Designing a nanobody against carbon monoxide dehydrogenase subunit G

A surface that mixes exposed nonpolar groups with charged side chains poses a chemical problem: a binder must cover the former without stripping water from charges it cannot pair. Here that surface spans helices, strands and loops of carbon monoxide dehydrogenase subunit G from Sulfobacillus thermosulfidooxidans. All structures and binding outcomes below come from computational prediction, not measurement.

The target sequence is: MNIMEHISVPLEPDALWEMLTKDFEQVAQCLPGLWEFTWEEDNRYHMQMSVKVGPVAMNFVGELLLKQIDAANKILQMESTARDPKMASSTTMNLTIQLKEDGDGSLIVVDAQVDVRGKAASLGWGMIQPKAKSLMKDFAKNLKGLVTEPTT

The starting nanobody is: QVQLQESGGGSVQAGGSLKLSCAASGRISSTYNMGWFRQAPGQDREFVATINSDGLSIYADSVKGRFTISRDNAKNTGYLQMNSLKPEDTAVYYCAASKLGGYSKSDKYDYWGQGTQVTVSS

Predicted complex (target, then binder):
């Protein structure tokens, strides 16, 4: 399943790139439901996240790997794998983020390929996709707030 | 600036119940995680429970099945229902909030209340 989104951010691409590549844990915390997102080794991060998909609570434990960091083109490529043991389910996401100029700010182009396996796949894309889009919308809102108020 | 104020603490006999409230003032995002921690005399501050913006919660093993965390986003208020209380639950209970993230690690929480005493007599 492919999800494509565009996020307009009022921060120029060089500054946004530095935040994404040097403060990645802070940026990741813009995702609602995230409990844990910590560096392990190399470009690999451990994550814990809980969200409700329709009537079902999903409790994910997994990893995110930064597969490619292309500073010249401002492209990040990531792969996330996560499991929910109680639902005997797993999720794989291949995520590509590219930063482009957008006036005085940036446009973040997001291309996500999502694969869901196990019992969670029976929820169907009609239930999963709206939740995924809602999470991305909230992420965008939180990211815009983070870049407009960089001092804590 | 967010400020947190706990209420509902007090003394109760073992086996009893108390409900703590945490009122948040100022601007607080619906994406905040809200947590409860406690500290007994001579002990380190201990994680109790946390609830995320989706209403899902995580508990310390020592309180699972006895405590229930909840939140009312319209009132910017969190709650901790404590049932089947034991003397070892005696502590100052602190409410905390995190803009983003949090969970069981106290250093990930941005805002803290002043604490409310809970005393459980045997």
């Amino acid at each position: 399943m492919n999800i494509m989104e565009h996020i307009s951010v009022p921060l120029e691409p060089d500054a946004l790139w530095e935040m994404l590549t040097k403060d990645f844990e802070q940026v990741a915390q813009c995702l609602p439901g995230l409990w844990e997102f910590t560096w392990e080794e190399d470009n690999r991060y451990h994550m814990q996240m809980s969200v409700k998909v329709g009537p079902v609570a999903m409790n994910f434990v997994g990893e995110l790997l930064l597969k490619q960091i292309d500073a010249a083109n401002k492209i990040l490529q990531m792969e996330s794998t996560a499991r929910d043991p109680k639902m005997a389910s797993s999720t794989t996401m291949n995520l590509t983020i590219q930063l482009k100029e957008d006036g005085d700010g940036s446009l973040i182009v997001v291309d996500a390929q999502v694969d869901v396996r196990g019992k969670a796949a029976s929820l169907g894309w009609g239930m999963i996709q709206p939740k995924a889009k809602s999470l991305m919308k909230d992420f965008a809102k939180n990211l815009k707030g983070l870049v407009t108020e960089p001092t804590t | 600036q967010v400020q947190l104020q706990e209420s509902g603490g007090g003394s109760v006999q073992a086996g009893g119940s108390l409900k703590l409230s945490c009122a948040a003032s100022g601007r607080i995002s619906s994406t905040y995680n809200m947590g409860w921690f406690r500290q007994a005399p001579g002990q380190d501050r201990e994680f109790v429970a946390t609830i995320n913006s989706d209403g899902l919660s995580i508990y310390a093993d020592s309180v699972k099945g006895r405590f229930t965390i909840s939140r009312d986003n319209a009132k910017n208020t969190g709650y901790l229902q404590m049932n089947s209380l034991k003397p070892e639950d005696t502590a100052v209970y602190y409410c905390a909030a995190s803009k983003l993230g949090g969970y069981s690690k106290s250093d990930k929480y941005d805002y803290w209340g002043q604490g409310t005493q809970v005393t459980v007599s045997s």

Residues are numbered sequentially along each chain, not by an antibody scheme. Substitutions are always in the nanobody, and each variant is compared with the parent sequence, the best design up to that point.

The first variant is L56->M. In CDR2, L56 rests against target S50, V51 and A57. The predicted interface is likely worse than that of the parent sequence. No reliable binding mode emerges, so the contacts offer no explanation, and leucine stays.

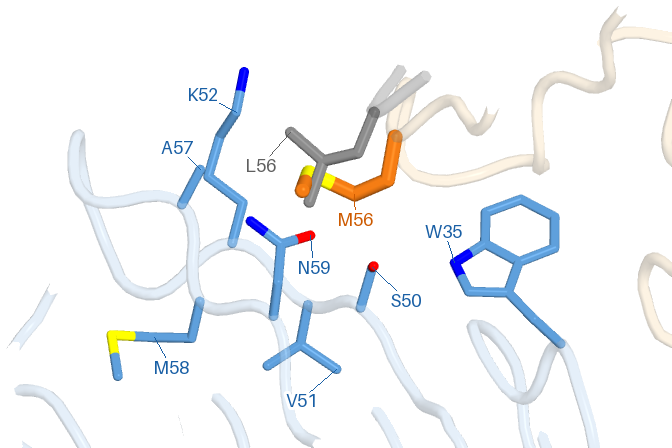
L56->M near target S50, V51 and A57, with the old side chain gray, the new one orange and target residues blue. Only one of the repeated predictions is pictured each time, with dashes for its possible hydrogen bonds; the description keeps to bonds found in a majority of the models.

G101->E and Y103->F come together in CDR3, where G101 grazes target Q29 and L34, and Y103 lies against target W35. Predicted affinity goes down, and the variant cannot be placed with confidence. A charged side chain may not fit where glycine sits, or the tyrosine hydroxyl may matter.

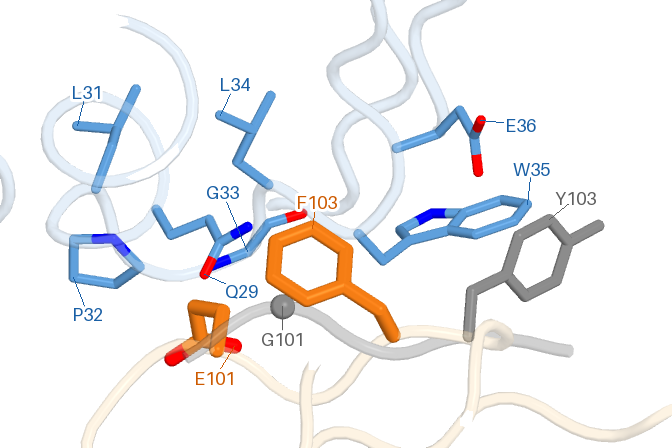
G101->E and Y103->F near target Q29, L34 and W35.

The next variant combines T31->I, N52->I, S53->R and L56->I. T31, in CDR1, touches target P32 and N142. N52 meets target G33 and W35 and hydrogen-bonds to the backbone of target S50, while S53 brushes target P32 and G33, and L56 covers its strand patch. The parent sequence is expected to remain the better binder. The complex is uncertain; isoleucine cannot make the N52 hydrogen bond, but any of the substitutions could be responsible.

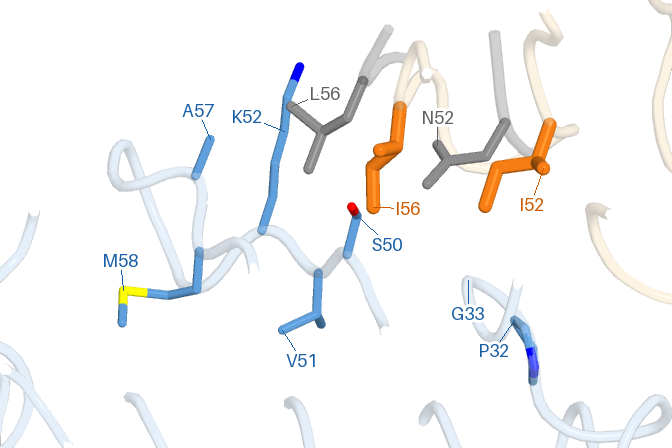
L56->I and N52->I near target G33, S50, V51 and A57.

T50->F and S53->I enlarge two small CDR2 residues, the first against target W35 and the second just reaching target P32 and G33. The modelled interface is likely poorer than the parent's. With no dependable structure, crowding of the tryptophan is only a possibility.

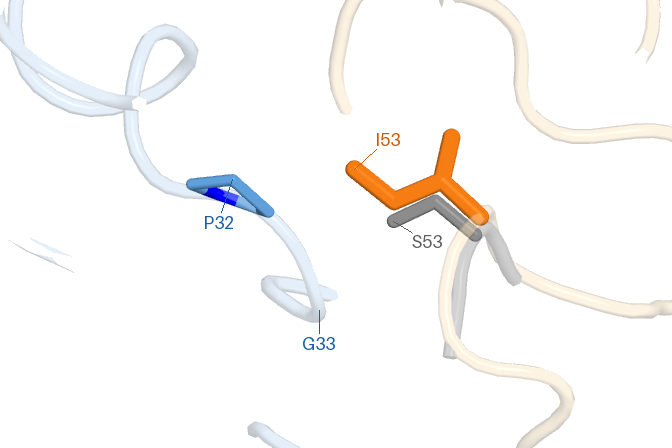
S53->I near target P32 and G33, with the variant laid onto the earlier design's pose.

T50->I and Y103->F each remove a hydroxyl from a residue touching target W35. Predicted affinity falls, again without a convincing complex. Making the surroundings of this tryptophan less polar apparently does not help, although the two effects cannot be separated.

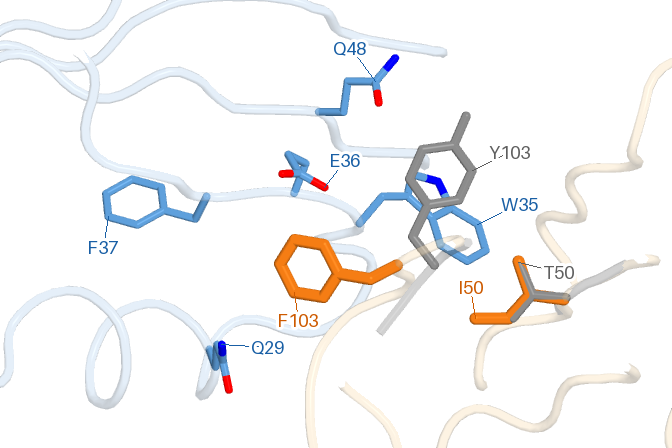
Y103->F and T50->I around target W35, with the variant laid onto the earlier design's pose.

S53->M is paired with K99->R. S53 only skims target P32 and G33, and K99, in CDR3, has no lasting contact. The variant is predicted to outperform the parent sequence. The nanobody shifts, M53 settles onto target P32 and G33, and R99 forms a salt bridge with target E149 and a hydrogen bond to its backbone. Flexible methionine plausibly suits this loop surface, and arginine offers more reach and more hydrogen-bond donors than lysine. Either may account for the gain, and both are carried forward.

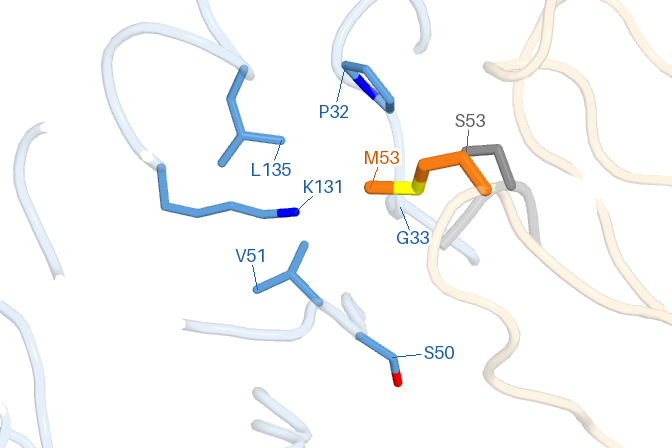
S53->M beside target P32 and G33.

I58->K replaces a CDR2 residue that leans on target W35. The computed interface is likely better than the parent's. K58 keeps the tryptophan contact and adds a hydrogen bond to target Q48. Lysine probably suits this boundary because its hydrocarbon stem can lie on the ring while its amino group reaches a polar neighbour. This variant becomes the parent sequence.

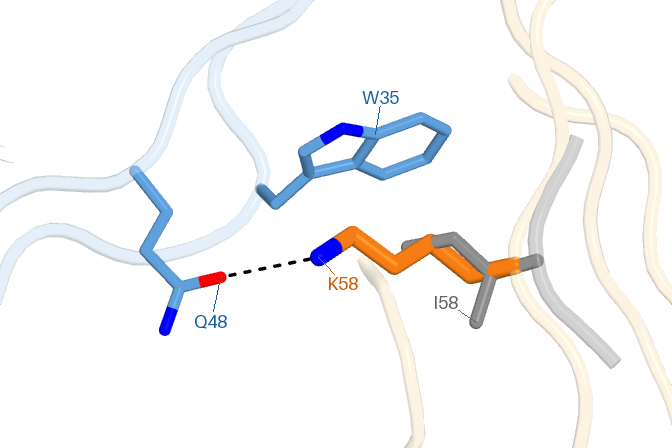
I58->K beside target W35 and Q48.

D54->E and L56->I are combined with the reversions K58->I and R99->K. D54 touches target V51, hydrogen-bonds to the backbone of target K52 and pairs with target K131. L56 covers target S50, V51, K52 and A57, while K58 and R99 bond to target Q48 and E149, respectively. Predicted affinity drops sharply. The Q48 and E149 bonds vanish, the nanobody shifts, and M53 and L100 lose some packing. I56 keeps its partners, and E54 keeps its bonds but approaches the like charge of target D138. Repulsion and lost bonds may both contribute.

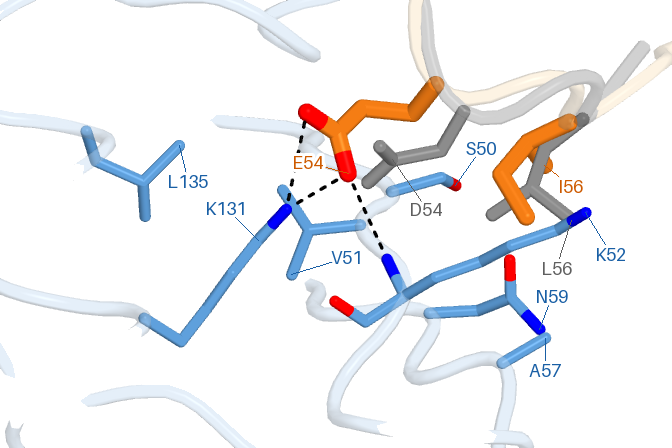
L56->I and D54->E near target S50, V51, K52, A57 and K131.

L56->M is now tested alone on the current parent, where leucine contacts target S50, V51, K52 and A57. The parent sequence is expected to bind better. Methionine reaches the same residues, but M53 loses target G33, which suggests a small disturbance of the loop with no compensating gain.

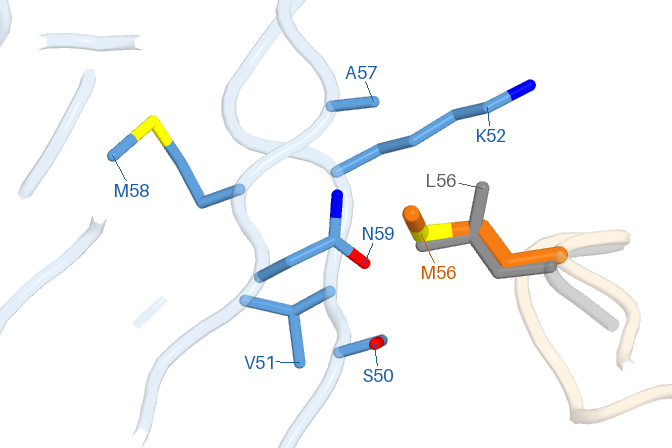
L56->M against target S50, V51, K52 and A57.

K58->Y replaces the lysine spanning target W35 and Q48. The predicted interface is likely worse than the parent's. Tyrosine touches target W35, E36 and Q48 and hydrogen-bonds to the last two, but the nanobody moves. Despite some gains elsewhere, T31 leaves target P32 and D138, and N52 loses its bond to the target S50 backbone. The richer local contact seems to cost the fit as a whole.

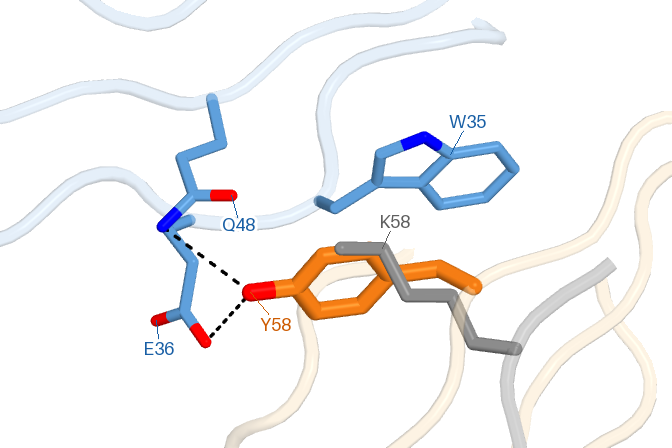
K58->Y beside target W35, E36 and Q48.

L56->M, on the target S50 to A57 patch, is next joined by K108->R, at a CDR3 position with no stable contact. Predicted affinity declines. R108 reaches target Q29, but M56 lacks the contact with target V51, and M53 loses target G33. The new contact apparently cannot offset the looser CDR2 packing.

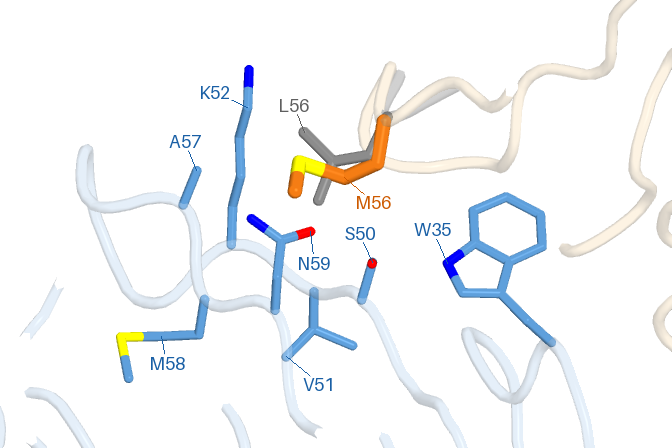
L56->M near target S50, V51, K52 and A57.

Another variant pairs L56->M, on the same patch, with L100->G, which removes a CDR3 side chain lying on target Q29, C30 and L146. It is expected to roughly match the parent sequence, which is retained. G100 makes only glancing contacts and D54 loses target V51, but R99 gains target N142 and the nanobody's R27 pairs with target E149. Since L56->M alone is unfavourable, glycine appears to compensate, perhaps by letting its neighbours settle differently.

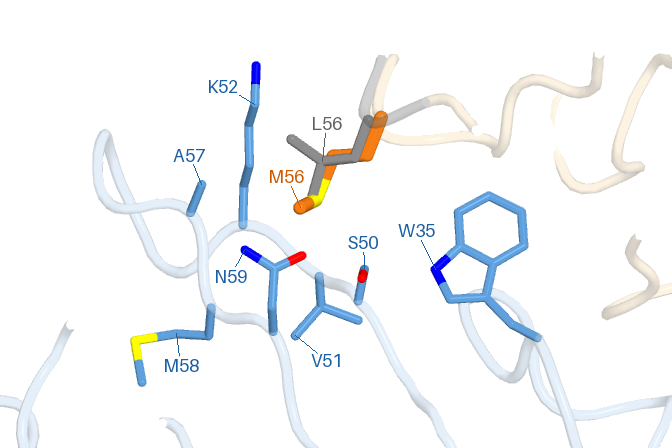
L56->M among target S50, V51, K52 and A57.

T31->I, T50->S, L56->Q and G101->S span all three CDRs. T31 now touches target P32 and D138 and hydrogen-bonds to target N142. T50 meets target W35, L56 covers its strand patch, and G101 skims target Q29 and L34. The modelled interface is likely far worse than the parent's, and no trustworthy arrangement is found. Losing the T31 hydroxyl and making position 56 polar are both plausible causes, but neither is isolated.

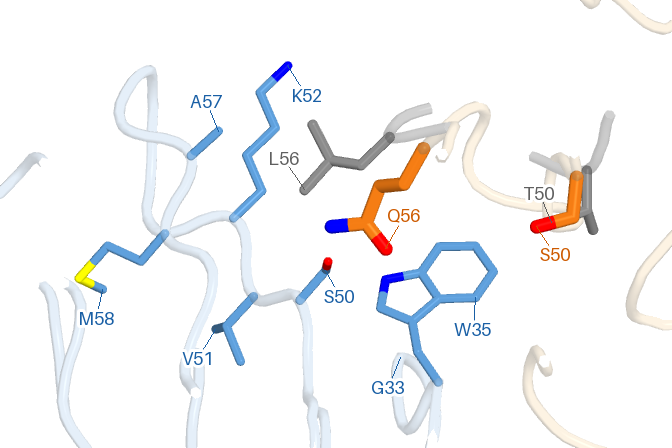
L56->Q and T50->S near target W35, S50, V51 and A57.

S98->T and K108->R alter two CDR3 residues without persistent target contacts. Predicted affinity goes down. T98 stays unengaged and R108 only grazes target Q29, so the contacts do not explain the loss.

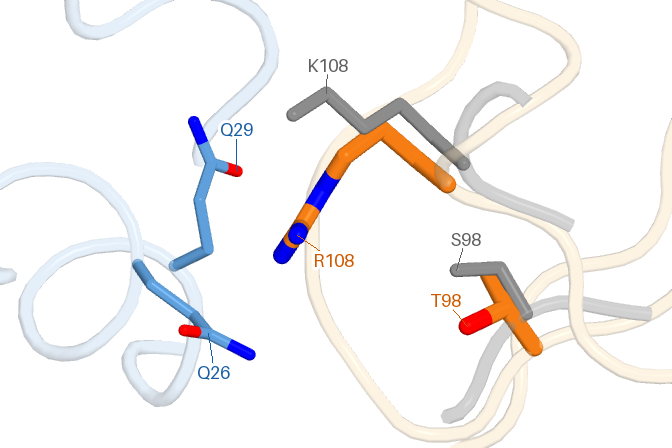
K108->R and S98->T, with target Q26 and Q29.

N52->T changes only the residue that touches target W35 and hydrogen-bonds to the target S50 backbone. The parent sequence is predicted to be by far the better binder. The variant has no well-defined placement. Threonine is shorter and branches near the backbone, so it probably cannot reproduce the amide's bond; isoleucine, tried earlier, cannot make it either.

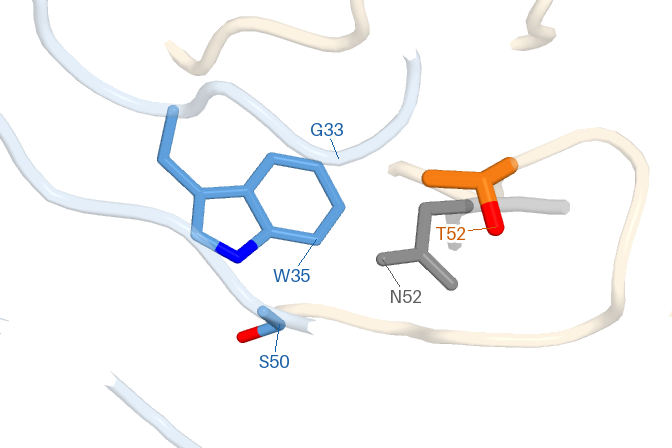
N52->T near target G33, W35 and S50.

T31->F and G101->L add bulk where threonine bonds to target N142 and glycine lies close to target Q29 and L34. The computed interface is likely much worse than the parent's, with no credible complex. Both sites may be short of room, in keeping with the earlier variants there, though neither has been changed alone.

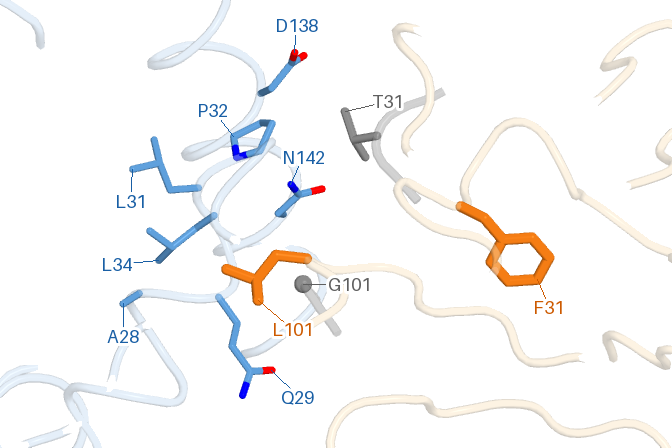
G101->L and T31->F near target Q29, P32, L34 and N142.

G55->D is combined with L56->M, L100->G and K108->R. G55 and K108 have no steady partners, L56 covers its strand patch, and L100 lies on target Q29, C30 and L146. Predicted affinity goes up, and all four substitutions are kept. R108 now forms a salt bridge with target E25, rests on target Q29 and hydrogen-bonds to the target F37 backbone. R99 gains target N142 and L146, and N52 regains target G33. M56 keeps leucine's partners, G100 makes little contact, and D55 has no stable partner. Removing L100 may let both arginines lie closer, which would explain why R108 achieves less in the variants that retain it. An indirect effect of D55 remains possible.

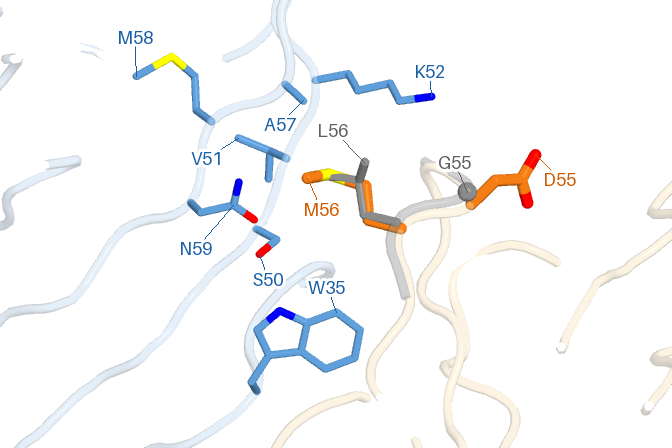
L56->M and G55->D near target S50, V51, K52 and A57.

This variant is the best overall. It carries S53->M, G55->D, L56->M, I58->K, K99->R, L100->G and K108->R and is predicted to bind far better than the starting nanobody, although confidence in its interface is only moderate.

The final sequence is: QVQLQESGGGSVQAGGSLKLSCAASGRISSTYNMGWFRQAPGQDREFVATINMDDMSKYADSVKGRFTISRDNAKNTGYLQMNSLKPEDTAVYYCAASRGGGYSKSDRYDYWGQGTQVTVSS

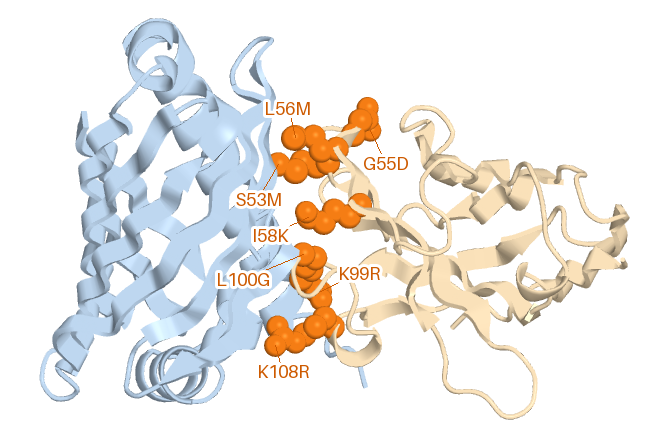
The final complex, with the target pale blue, the nanobody pale orange and side chains that differ from the start as orange spheres.

The predictions favor a binder centred on target W35, surrounded by nanobody T50, N52, K58 and Y103, with the backbone of G101, G102 and Y103 hydrogen-bonded to that of target L34 and W35. They favor short polar side chains at the anchors: asparagine at 52 for the target S50 backbone, aspartate at 54 for target K131 and the K52 backbone, and threonine at 31 for target N142. Evidence for asparagine is the most direct. Methionine at 53 suits target P32 and G33, and position 56 takes leucine, or methionine alongside glycine at 100.

Long basic side chains are favored at the margins: lysine at 58, arginine at 99 against target C30, N142 and L146, and, in the final combination, arginine at 108 for target E25. The earlier bonds to target Q48 and E149 are not seen in the final model, so they may be dispensable. The predictions argue against shortening N52 or placing tyrosine at 58 and, less directly, against bulk at 31 or 50, any side chain at 101, and a longer acid at 54 near target D138.